# Reading a minibinder's interface with a hemerythrin-like protein

A methionine sits beside a leucine and a valine on one helix of the target, forming a hydrophobic patch in a site otherwise rich in charged side chains and histidines. The target is a hemerythrin-like domain-containing protein from Lysobacter, and its partner is a helical minibinder of 71 residues. Every structure, gain, loss and tie described here is computed, not measured.

Target sequence: MPDTIYDALRESHEVQRSLCRKLLRSKPGEGRQELFTALRIELAAHEAAEERYLYVPMLMNDAGLDSSRHALHEHHELDELVEDLRERPPGDRGWMNTMRKLSKKVHHHLKEEESKFFQVSGKLIGAGDKLKLAKQYRRDYQRMVDKLRAQ

Starting binder: MDDIKVYAIRVYFTLQEMGLVEDEEELRKYAKRYIERLLGDSLSEEIDNIIEIIEKGKGKVESKRELIKKL

A model of the two together, with the target as the first chain:
């Protein structure tokens, strides 16, 4: 079966959705902290590899420019919410309110990518290149996960 | 924090990690082109200043987020 960059990106998106769901149901304690660390690493690794192989290259194509701008802006907004949560202990009274905001932002961003930005980029990238980019994304994503876990 | 600086830093480090050019001066030229696409040509001089700050700071920080805090 063909494996495109969009297949690889959707796999990462499902990991993000699952972690958000688990976090929203979590109680303060070590389990919540472990789940949040997993989400933080997942988002950082996914964003870095996605920007490298999809959105930053798209800046040079007029048809992809608006989608790339939007995605980069939303990645920054996600990063800011993640950092706010990171600076709070999981038991902080405001922690879950911010986590709900992050989850809503993640779901909105993923839906927008899957329904709009991927369609735009899919018209710009040839079929063979979609397969090559999948391999590049998966390798770089894993490299980033391993790097972030070692820190 | 100025969103312009954040976007410039994200794009700069992404291009560096892509490894399409080995020369720092060529990286600067590529980064300027991409960042101008993102932010618009009207900010060309400000983008030059931001890239210069990135170039001076990038060897002194562990992450792009740490560099953003310094700007």

Each mutant is made from the current lead, initially the starting binder, and compared with it. Substitutions always refer to the binder and are carried forward only where stated.

## E17K

Binder Glu17, in helix 1, rests against target Arg52 and forms a salt bridge with Arg143. What happens when lysine reverses its charge?

Prediction: The mutant ranks far worse. Lys17 still touches Arg52, but the salt bridge is gone, and the arginines probably repel the new positive charge.

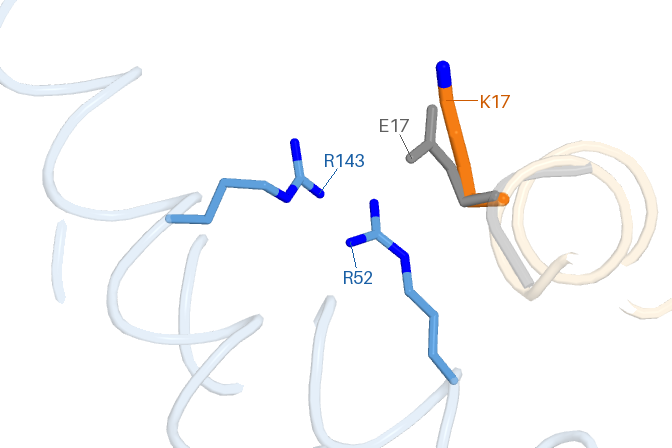
E17K beside target Arg52 and Arg143, with the old side chain gray, the new one orange and target residues blue. In every panel, a dashed line is a polar contact in that particular model; the discussion ignores those that don't recur across predictions.

## R10D

Binder Arg10, in helix 1, pairs with target Glu47, Glu51 and Asp79 and lies against His75. How does aspartate fare here?

Prediction: Binding is far less likely, by the model, which cannot place the binder reliably. Aspartate presumably turns attraction to this acidic cluster into repulsion.

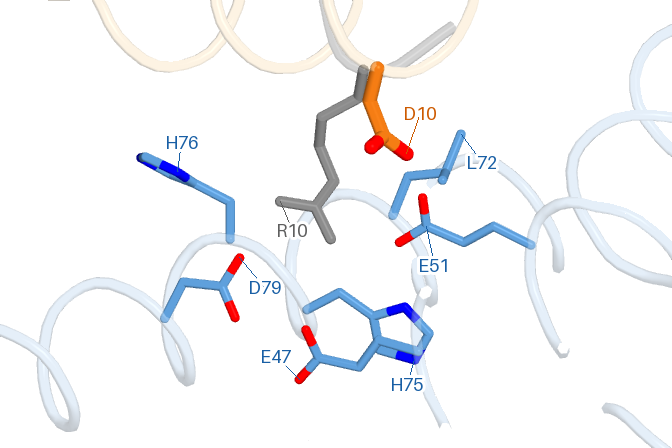
R10D, overlaid on the earlier pose, near target Glu47, Glu51 and Asp79.

## D3Y and T14E

In binder helix 1, Asp3 grazes target His76, while Thr14 sits against target Arg52 and Val56. What if they become tyrosine and glutamate?

Prediction: The pair comes out far behind, with no dependable binding arrangement. A charge beside Val56 could be costly, but the substitutions cannot be judged separately.

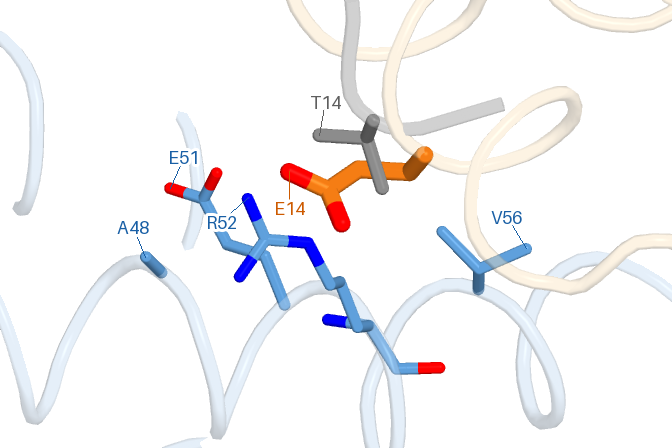
T14E with target Ala48, Glu51, Arg52 and Val56.

## R65K

Binder Arg65, in helix 4, leans on target Glu83 and forms a salt bridge with it. Does switching to lysine matter?

Prediction: The ranking is essentially unchanged, so arginine stays. Lys65 pairs with target Glu87 instead, and binder Tyr7 meets target His76. One acidic partner apparently stands in for another.

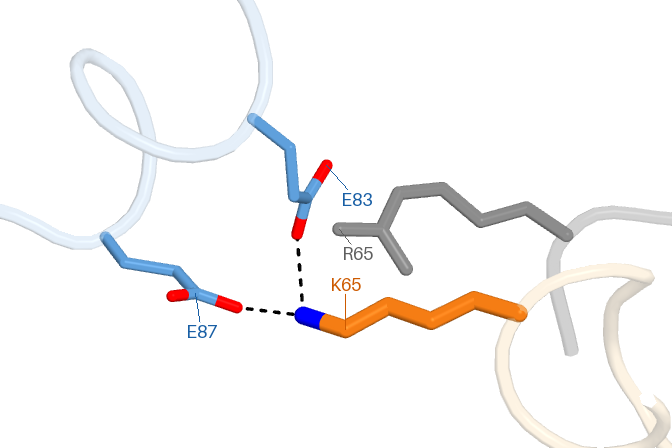
R65K with target Glu83 and Glu87.

## R37H

Binder Arg37, in helix 2, lies across target Leu59, Met60 and Leu65 and forms a salt bridge with Asp62. It also hydrogen-bonds to the backbone of Leu59 and, through its own backbone, to target Arg69. What does histidine change?

Prediction: The mutant is far inferior by the score, and its placement is uncertain. Shorter and mostly neutral, histidine probably cannot both span the hydrophobic patch and pair with Asp62.

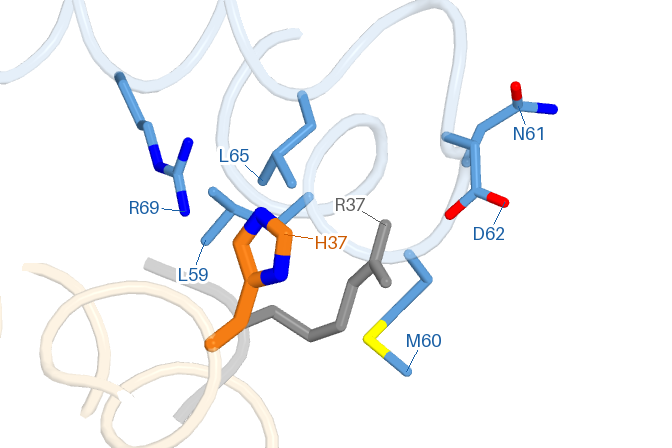
R37H, overlaid on the earlier pose, near target Leu59, Met60, Asp62 and Leu65.

## G57N

Binder Gly57, in helix 3, makes no lasting contact with the target. What does asparagine do there?

Prediction: This mutant ranks better and becomes the current lead. Asn57 also stays off the interface, but binder Arg65 trades its salt bridge to target Glu83 for bridges to Glu80, Asp84 and Glu87. Replacing a flexible glycine may steady the fold, although that link is uncertain.

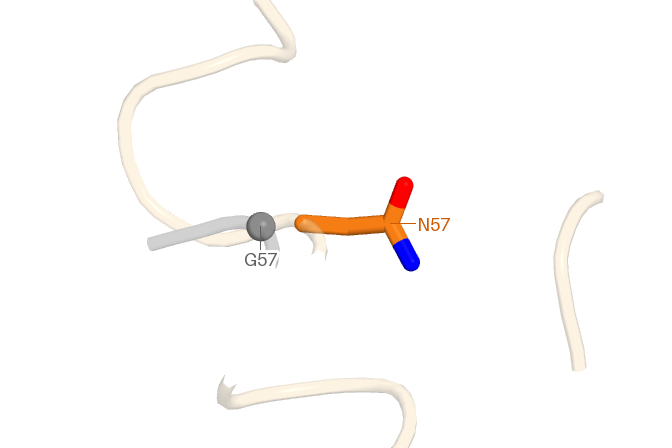
G57N, with no target residue near enough to draw.

## V6I and L39M

Binder Val6, in helix 1, touches target His76, while Leu39 in binder helix 2 has no consistent target partner. How do isoleucine and methionine compare?

Prediction: The mutant is predicted to bind more tightly, and both substitutions join the current lead. Ile6 keeps the His76 contact, while hydrogen bonds appear from binder Asp3 to target His73 and from binder Tyr7 to the backbone of target Arg69. Either substitution might have adjusted how helix 1 sits.

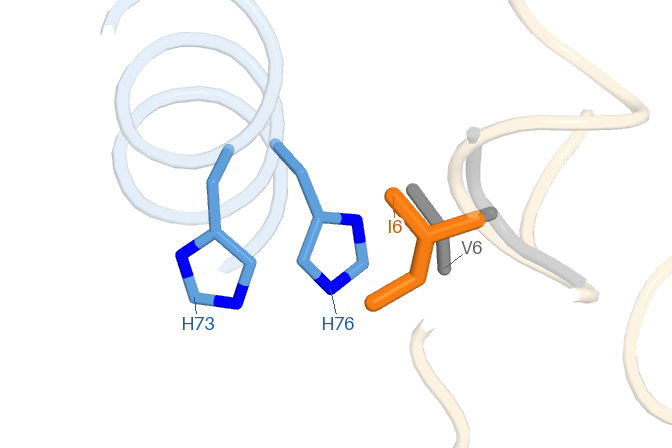
V6I with target His73 and His76.

## I68E

Binder Ile68, in helix 4, only brushes target His76. What follows when it becomes glutamate?

Prediction: The mutant roughly ties with the current lead and is set aside. Glu68 lies near the like charge of target Glu80, while binder Arg10 gains contact with target His76. Any repulsion seems tolerable at this edge of the interface.

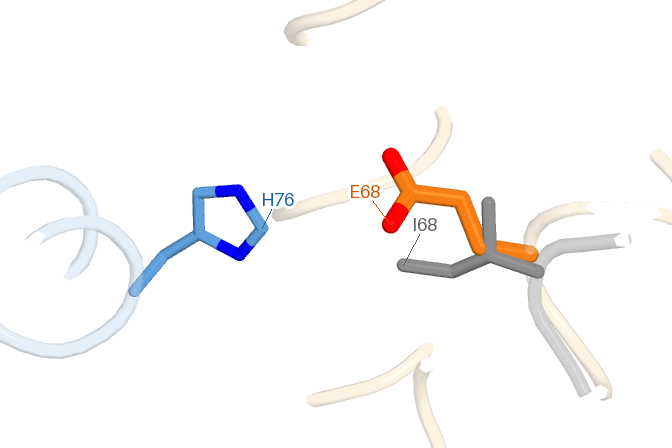
I68E beside target His76.

## T14L and M18L

In binder helix 1, Thr14 touches target Arg52 and Val56, and Met18 also meets Arg52. How does leucine at both positions fare?

Prediction: The model expects weaker binding. Both leucines keep those partners, and Leu14 adds a backbone hydrogen bond to Arg52. Despite some new packing elsewhere, binder Tyr7 loses its hydrogen bond to target Arg69 and its packing against His73, and binder Leu15 leaves target Val56. Either leucine may nudge helix 1 out of position.

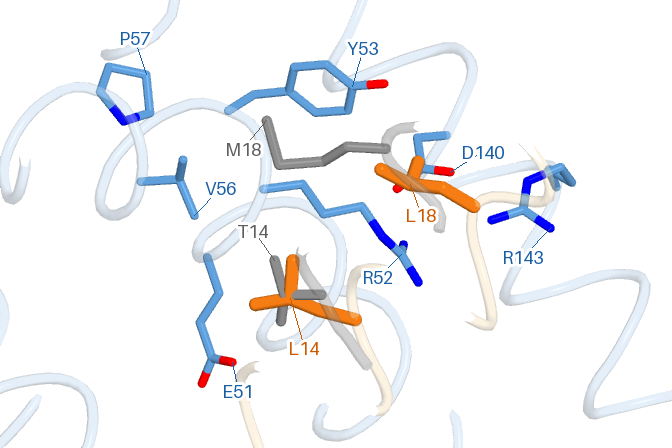
T14L and M18L near target Arg52, Tyr53 and Val56.

## R10A

In the current lead, binder Arg10 still bridges target Glu47, Glu51 and Asp79. What is the effect of alanine?

Prediction: This mutant is far less likely to bind, by the model, and no reliable complex emerges. Alanine brings no negative charge, so losing arginine's contacts appears costly even without repulsion.

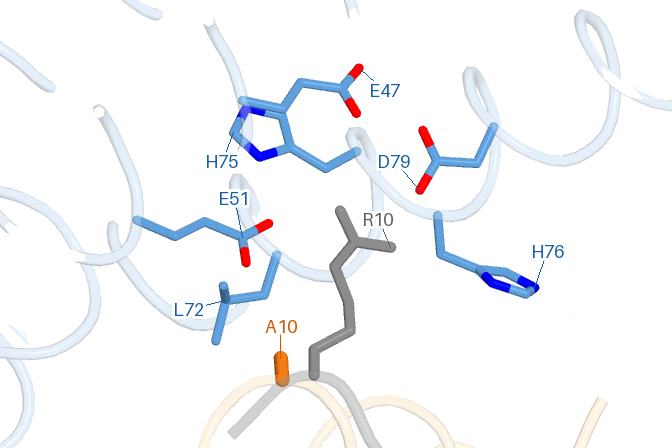
R10A with target Glu47, Glu51, His75 and Asp79.

## Y30K

Binder Tyr30, in helix 2, has no regular partner on the target. What happens with lysine in its place?

Prediction: The two designs rank about level, and tyrosine stays. Lys30 finds no steady partner either, which probably explains why its charge matters little.

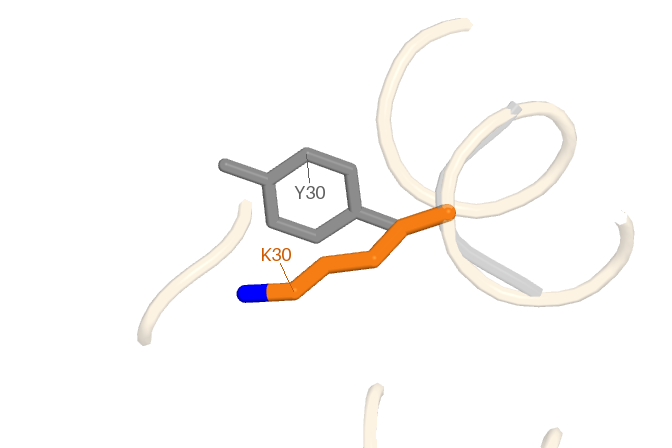
Y30K, with no target residue within drawing distance.

## E17D and R65K

Binder Glu17 touches target Arg52 and pairs with Arg143. Binder Arg65 now bridges target Glu80, Asp84 and Glu87, rests on Glu83 and hydrogen-bonds to the backbone of Glu80. What if they become aspartate and lysine?

Prediction: The mutant comes out behind. Asp17 pairs with Arg52 instead of Arg143, and Lys65 keeps only Glu87. Both charges are preserved, so reach and shape probably matter. R65K alone makes little difference in the starting binder, but arginine has more partners to lose here, so either substitution could be responsible.

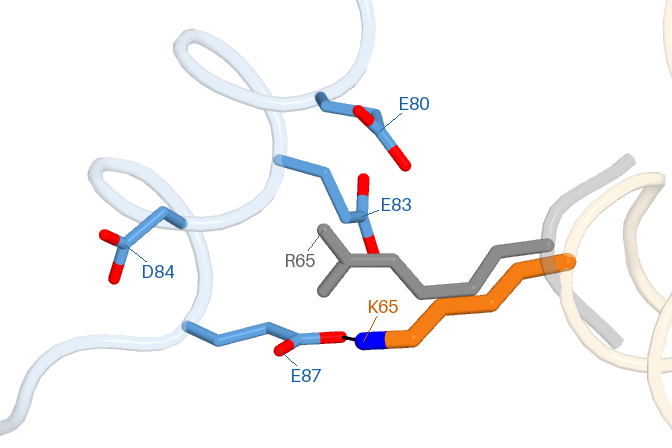
R65K with target Glu80, Glu83, Asp84 and Glu87.

## Y34F

Binder Tyr34, in helix 2, covers target Val56, Leu59 and Met60. How does phenylalanine, the same ring without a hydroxyl, compare?

Prediction: Expected binding is much the same, and the current lead stands. Phe34 retains Leu59 and Met60. Target Val56 loses contact with this ring and binder Thr14 but meets binder Met18, among other shifts along helix 1. The hydroxyl appears dispensable on this hydrophobic surface.

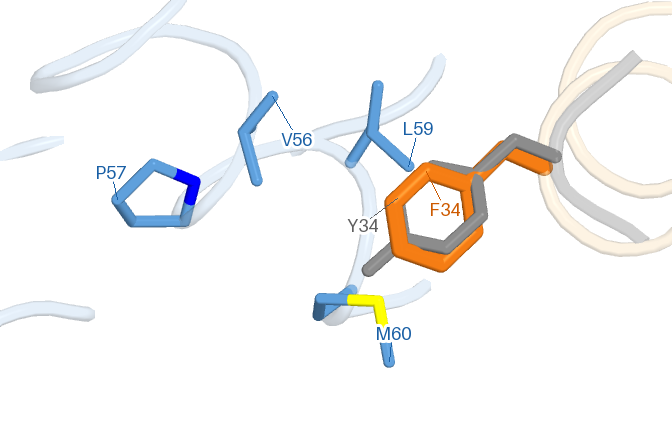
Y34F with target Val56, Pro57, Leu59 and Met60.

## L38E

Binder Leu38, in helix 2, nestles against target Leu59 and Arg69, and its backbone hydrogen-bonds to that arginine. What does glutamate do here?

Prediction: It ranks far worse, leaving the binder without a trustworthy position. Although glutamate could in principle pair with Arg69, the cost of putting a charge against Leu59 likely dominates.

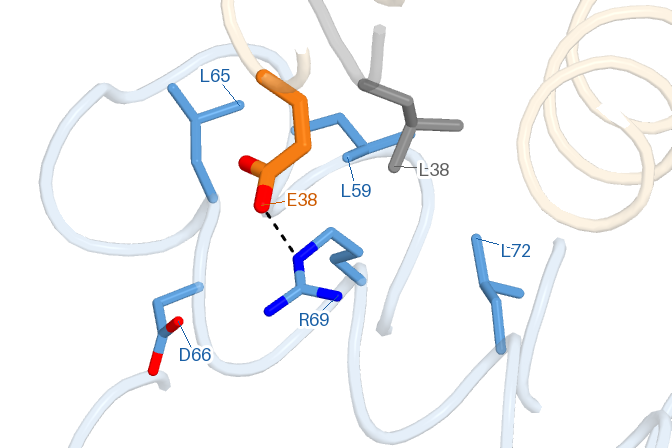
L38E near target Leu59, Asp66, Arg69 and Leu72.

## R10E and R37Q

Binder Arg10 engages target Glu47, Glu51 and Asp79, while binder Arg37 contacts target Leu59, Met60, Asp62 and Leu65. How do glutamate and glutamine fare in their places?

Prediction: The pair falls far behind, and the model settles on no convincing complex. Both arginines' salt bridges are forfeited, consistent with the earlier losses at each position, though their shares cannot be separated.

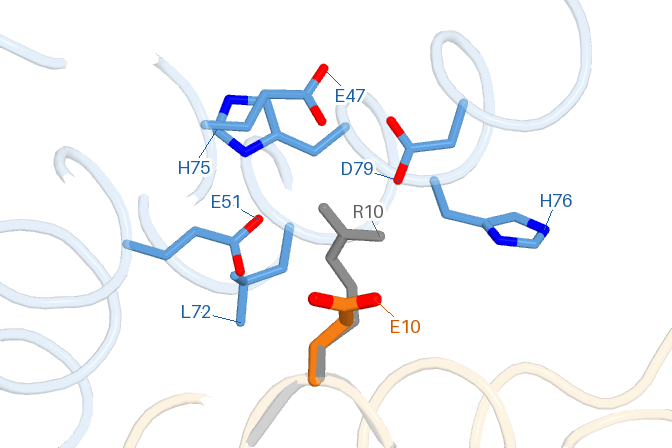
R10E, overlaid on the earlier pose, near target Glu47, Glu51 and Asp79.

## Y34W

Binder Tyr34 still lies on target Val56, Leu59 and Met60. What difference does tryptophan's larger ring system make?

Prediction: The mutant is about equal by the score and is not adopted. Trp34 touches the same residues, while helix 1 gains some contacts and sheds others. The patch seems to accept different aromatic side chains without rewarding extra size.

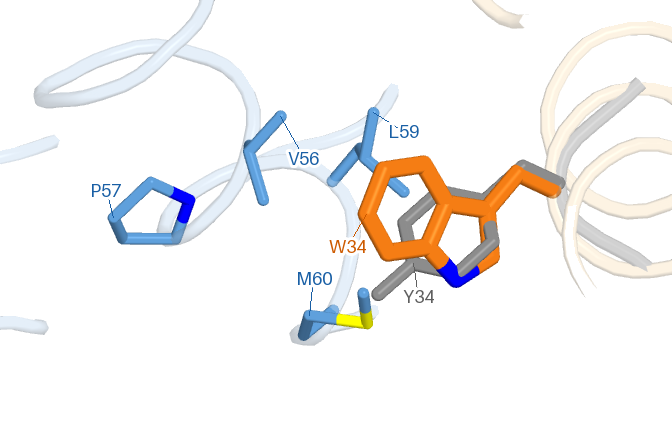
Y34W with target Val56, Pro57, Leu59 and Met60.

## R33L and L38F

In binder helix 2, Arg33 skims target Met60, and Leu38 sits against target Leu59 and Arg69. What if they become leucine and phenylalanine?

Prediction: The mutant is predicted to bind far more weakly, although both positions keep their partners. Binder Asp3 loses its hydrogen bond to target His73, and binder Tyr7 leaves target Arg69 and bonds to His73 instead. The backbone of binder Arg37 regains its bond to Arg69. Phenylalanine's bulk or the lost charge may contribute, but the contacts do not explain so large a drop.

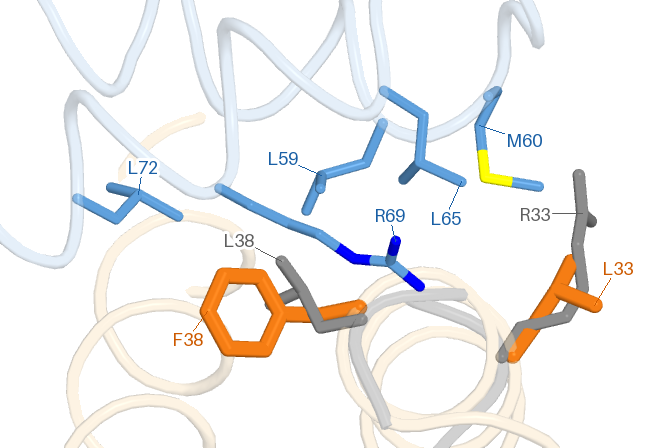
L38F and R33L near target Leu59, Met60, Arg69 and Leu72.

## R10T and R65K

Binder Arg10 pairs with target Glu47, Glu51 and Asp79, and binder Arg65 with target Glu80, Asp84 and Glu87. How do threonine and lysine compare?

Prediction: This combination is far inferior by the score. Thr10 merely grazes target Glu51 and Leu72, Lys65 holds only Glu87, and new contacts from binder Tyr7 and Val11 do not compensate. The single substitutions at position 10 suggest that losing Arg10 is the main cost, though R65K may add to it.

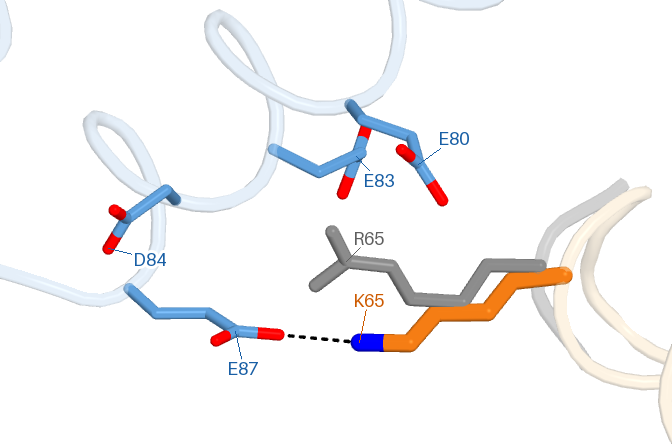
R65K beside target Glu80, Glu83, Asp84 and Glu87.

## M1D

Binder Met1, in the loop at the start of the chain, makes no persistent target contact. What happens when it becomes aspartate?

Prediction: The mutant comes out ahead and becomes the current lead. Asp1 rests against target His76 and hydrogen-bonds to it. This new attachment plausibly outweighs both the nearby negative charge of target Glu80 and the lost contact between binder Leu15 and target Val56.

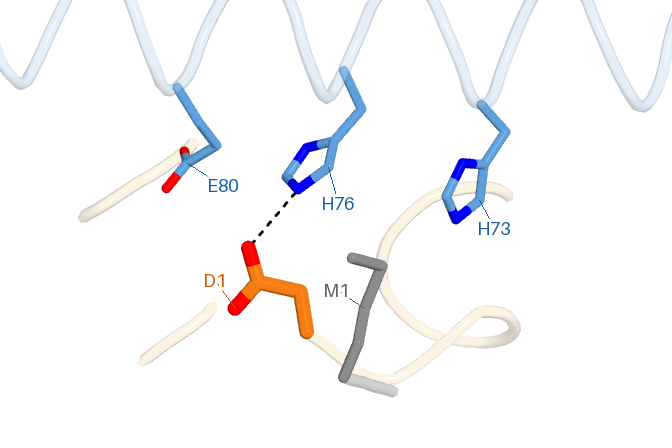
M1D with target His73, His76 and Glu80.

## What this target wants from a binder

The best design overall carries M1D, V6I, L39M and G57N. It ranks far better than the starting binder, and its interface is modelled with confidence.

Final binder: DDDIKIYAIRVYFTLQEMGLVEDEEELRKYAKRYIERLMGDSLSEEIDNIIEIIEKNKGKVESKRELIKKL

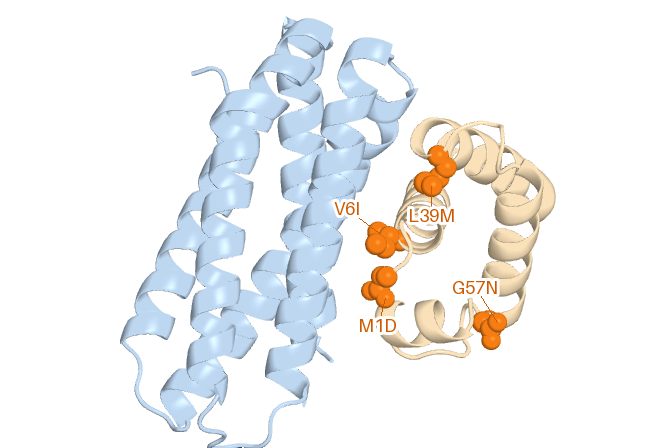
The final complex, with the target pale blue, the binder pale orange and side chains that differ from the start as orange spheres.

The predictions favor arginine at binder positions 10 and 37. Arg10 meets the target's acidic cluster of Glu47, Glu51 and Asp79, while Arg37 stretches across target Leu59, Met60 and Leu65 to pair with Asp62. Every mutant lacking either ranks far worse. They also favor glutamate at binder position 17, beside target Arg52. Binder Arg65 suits the acidic stretch from target Glu80 to Glu87, although its advantage over lysine is unproven.

Over the hydrophobic patch, tyrosine, phenylalanine and tryptophan serve about equally at binder position 34, and leucine remains the preferred choice at 38. Around target His73 and His76, the favored design offers hydrogen bonds from Asp1 and Asp3 and packing from Ile6 and Tyr7. Away from the interface, asparagine is preferred to glycine at binder position 57.

The predictions argue against replacing binder Arg10 or Arg37, placing a positive charge at 17, or placing a negative one at 38. With less certainty, since those substitutions come in pairs, they also discourage a bulky ring at 38 and glutamate or leucine in place of Thr14.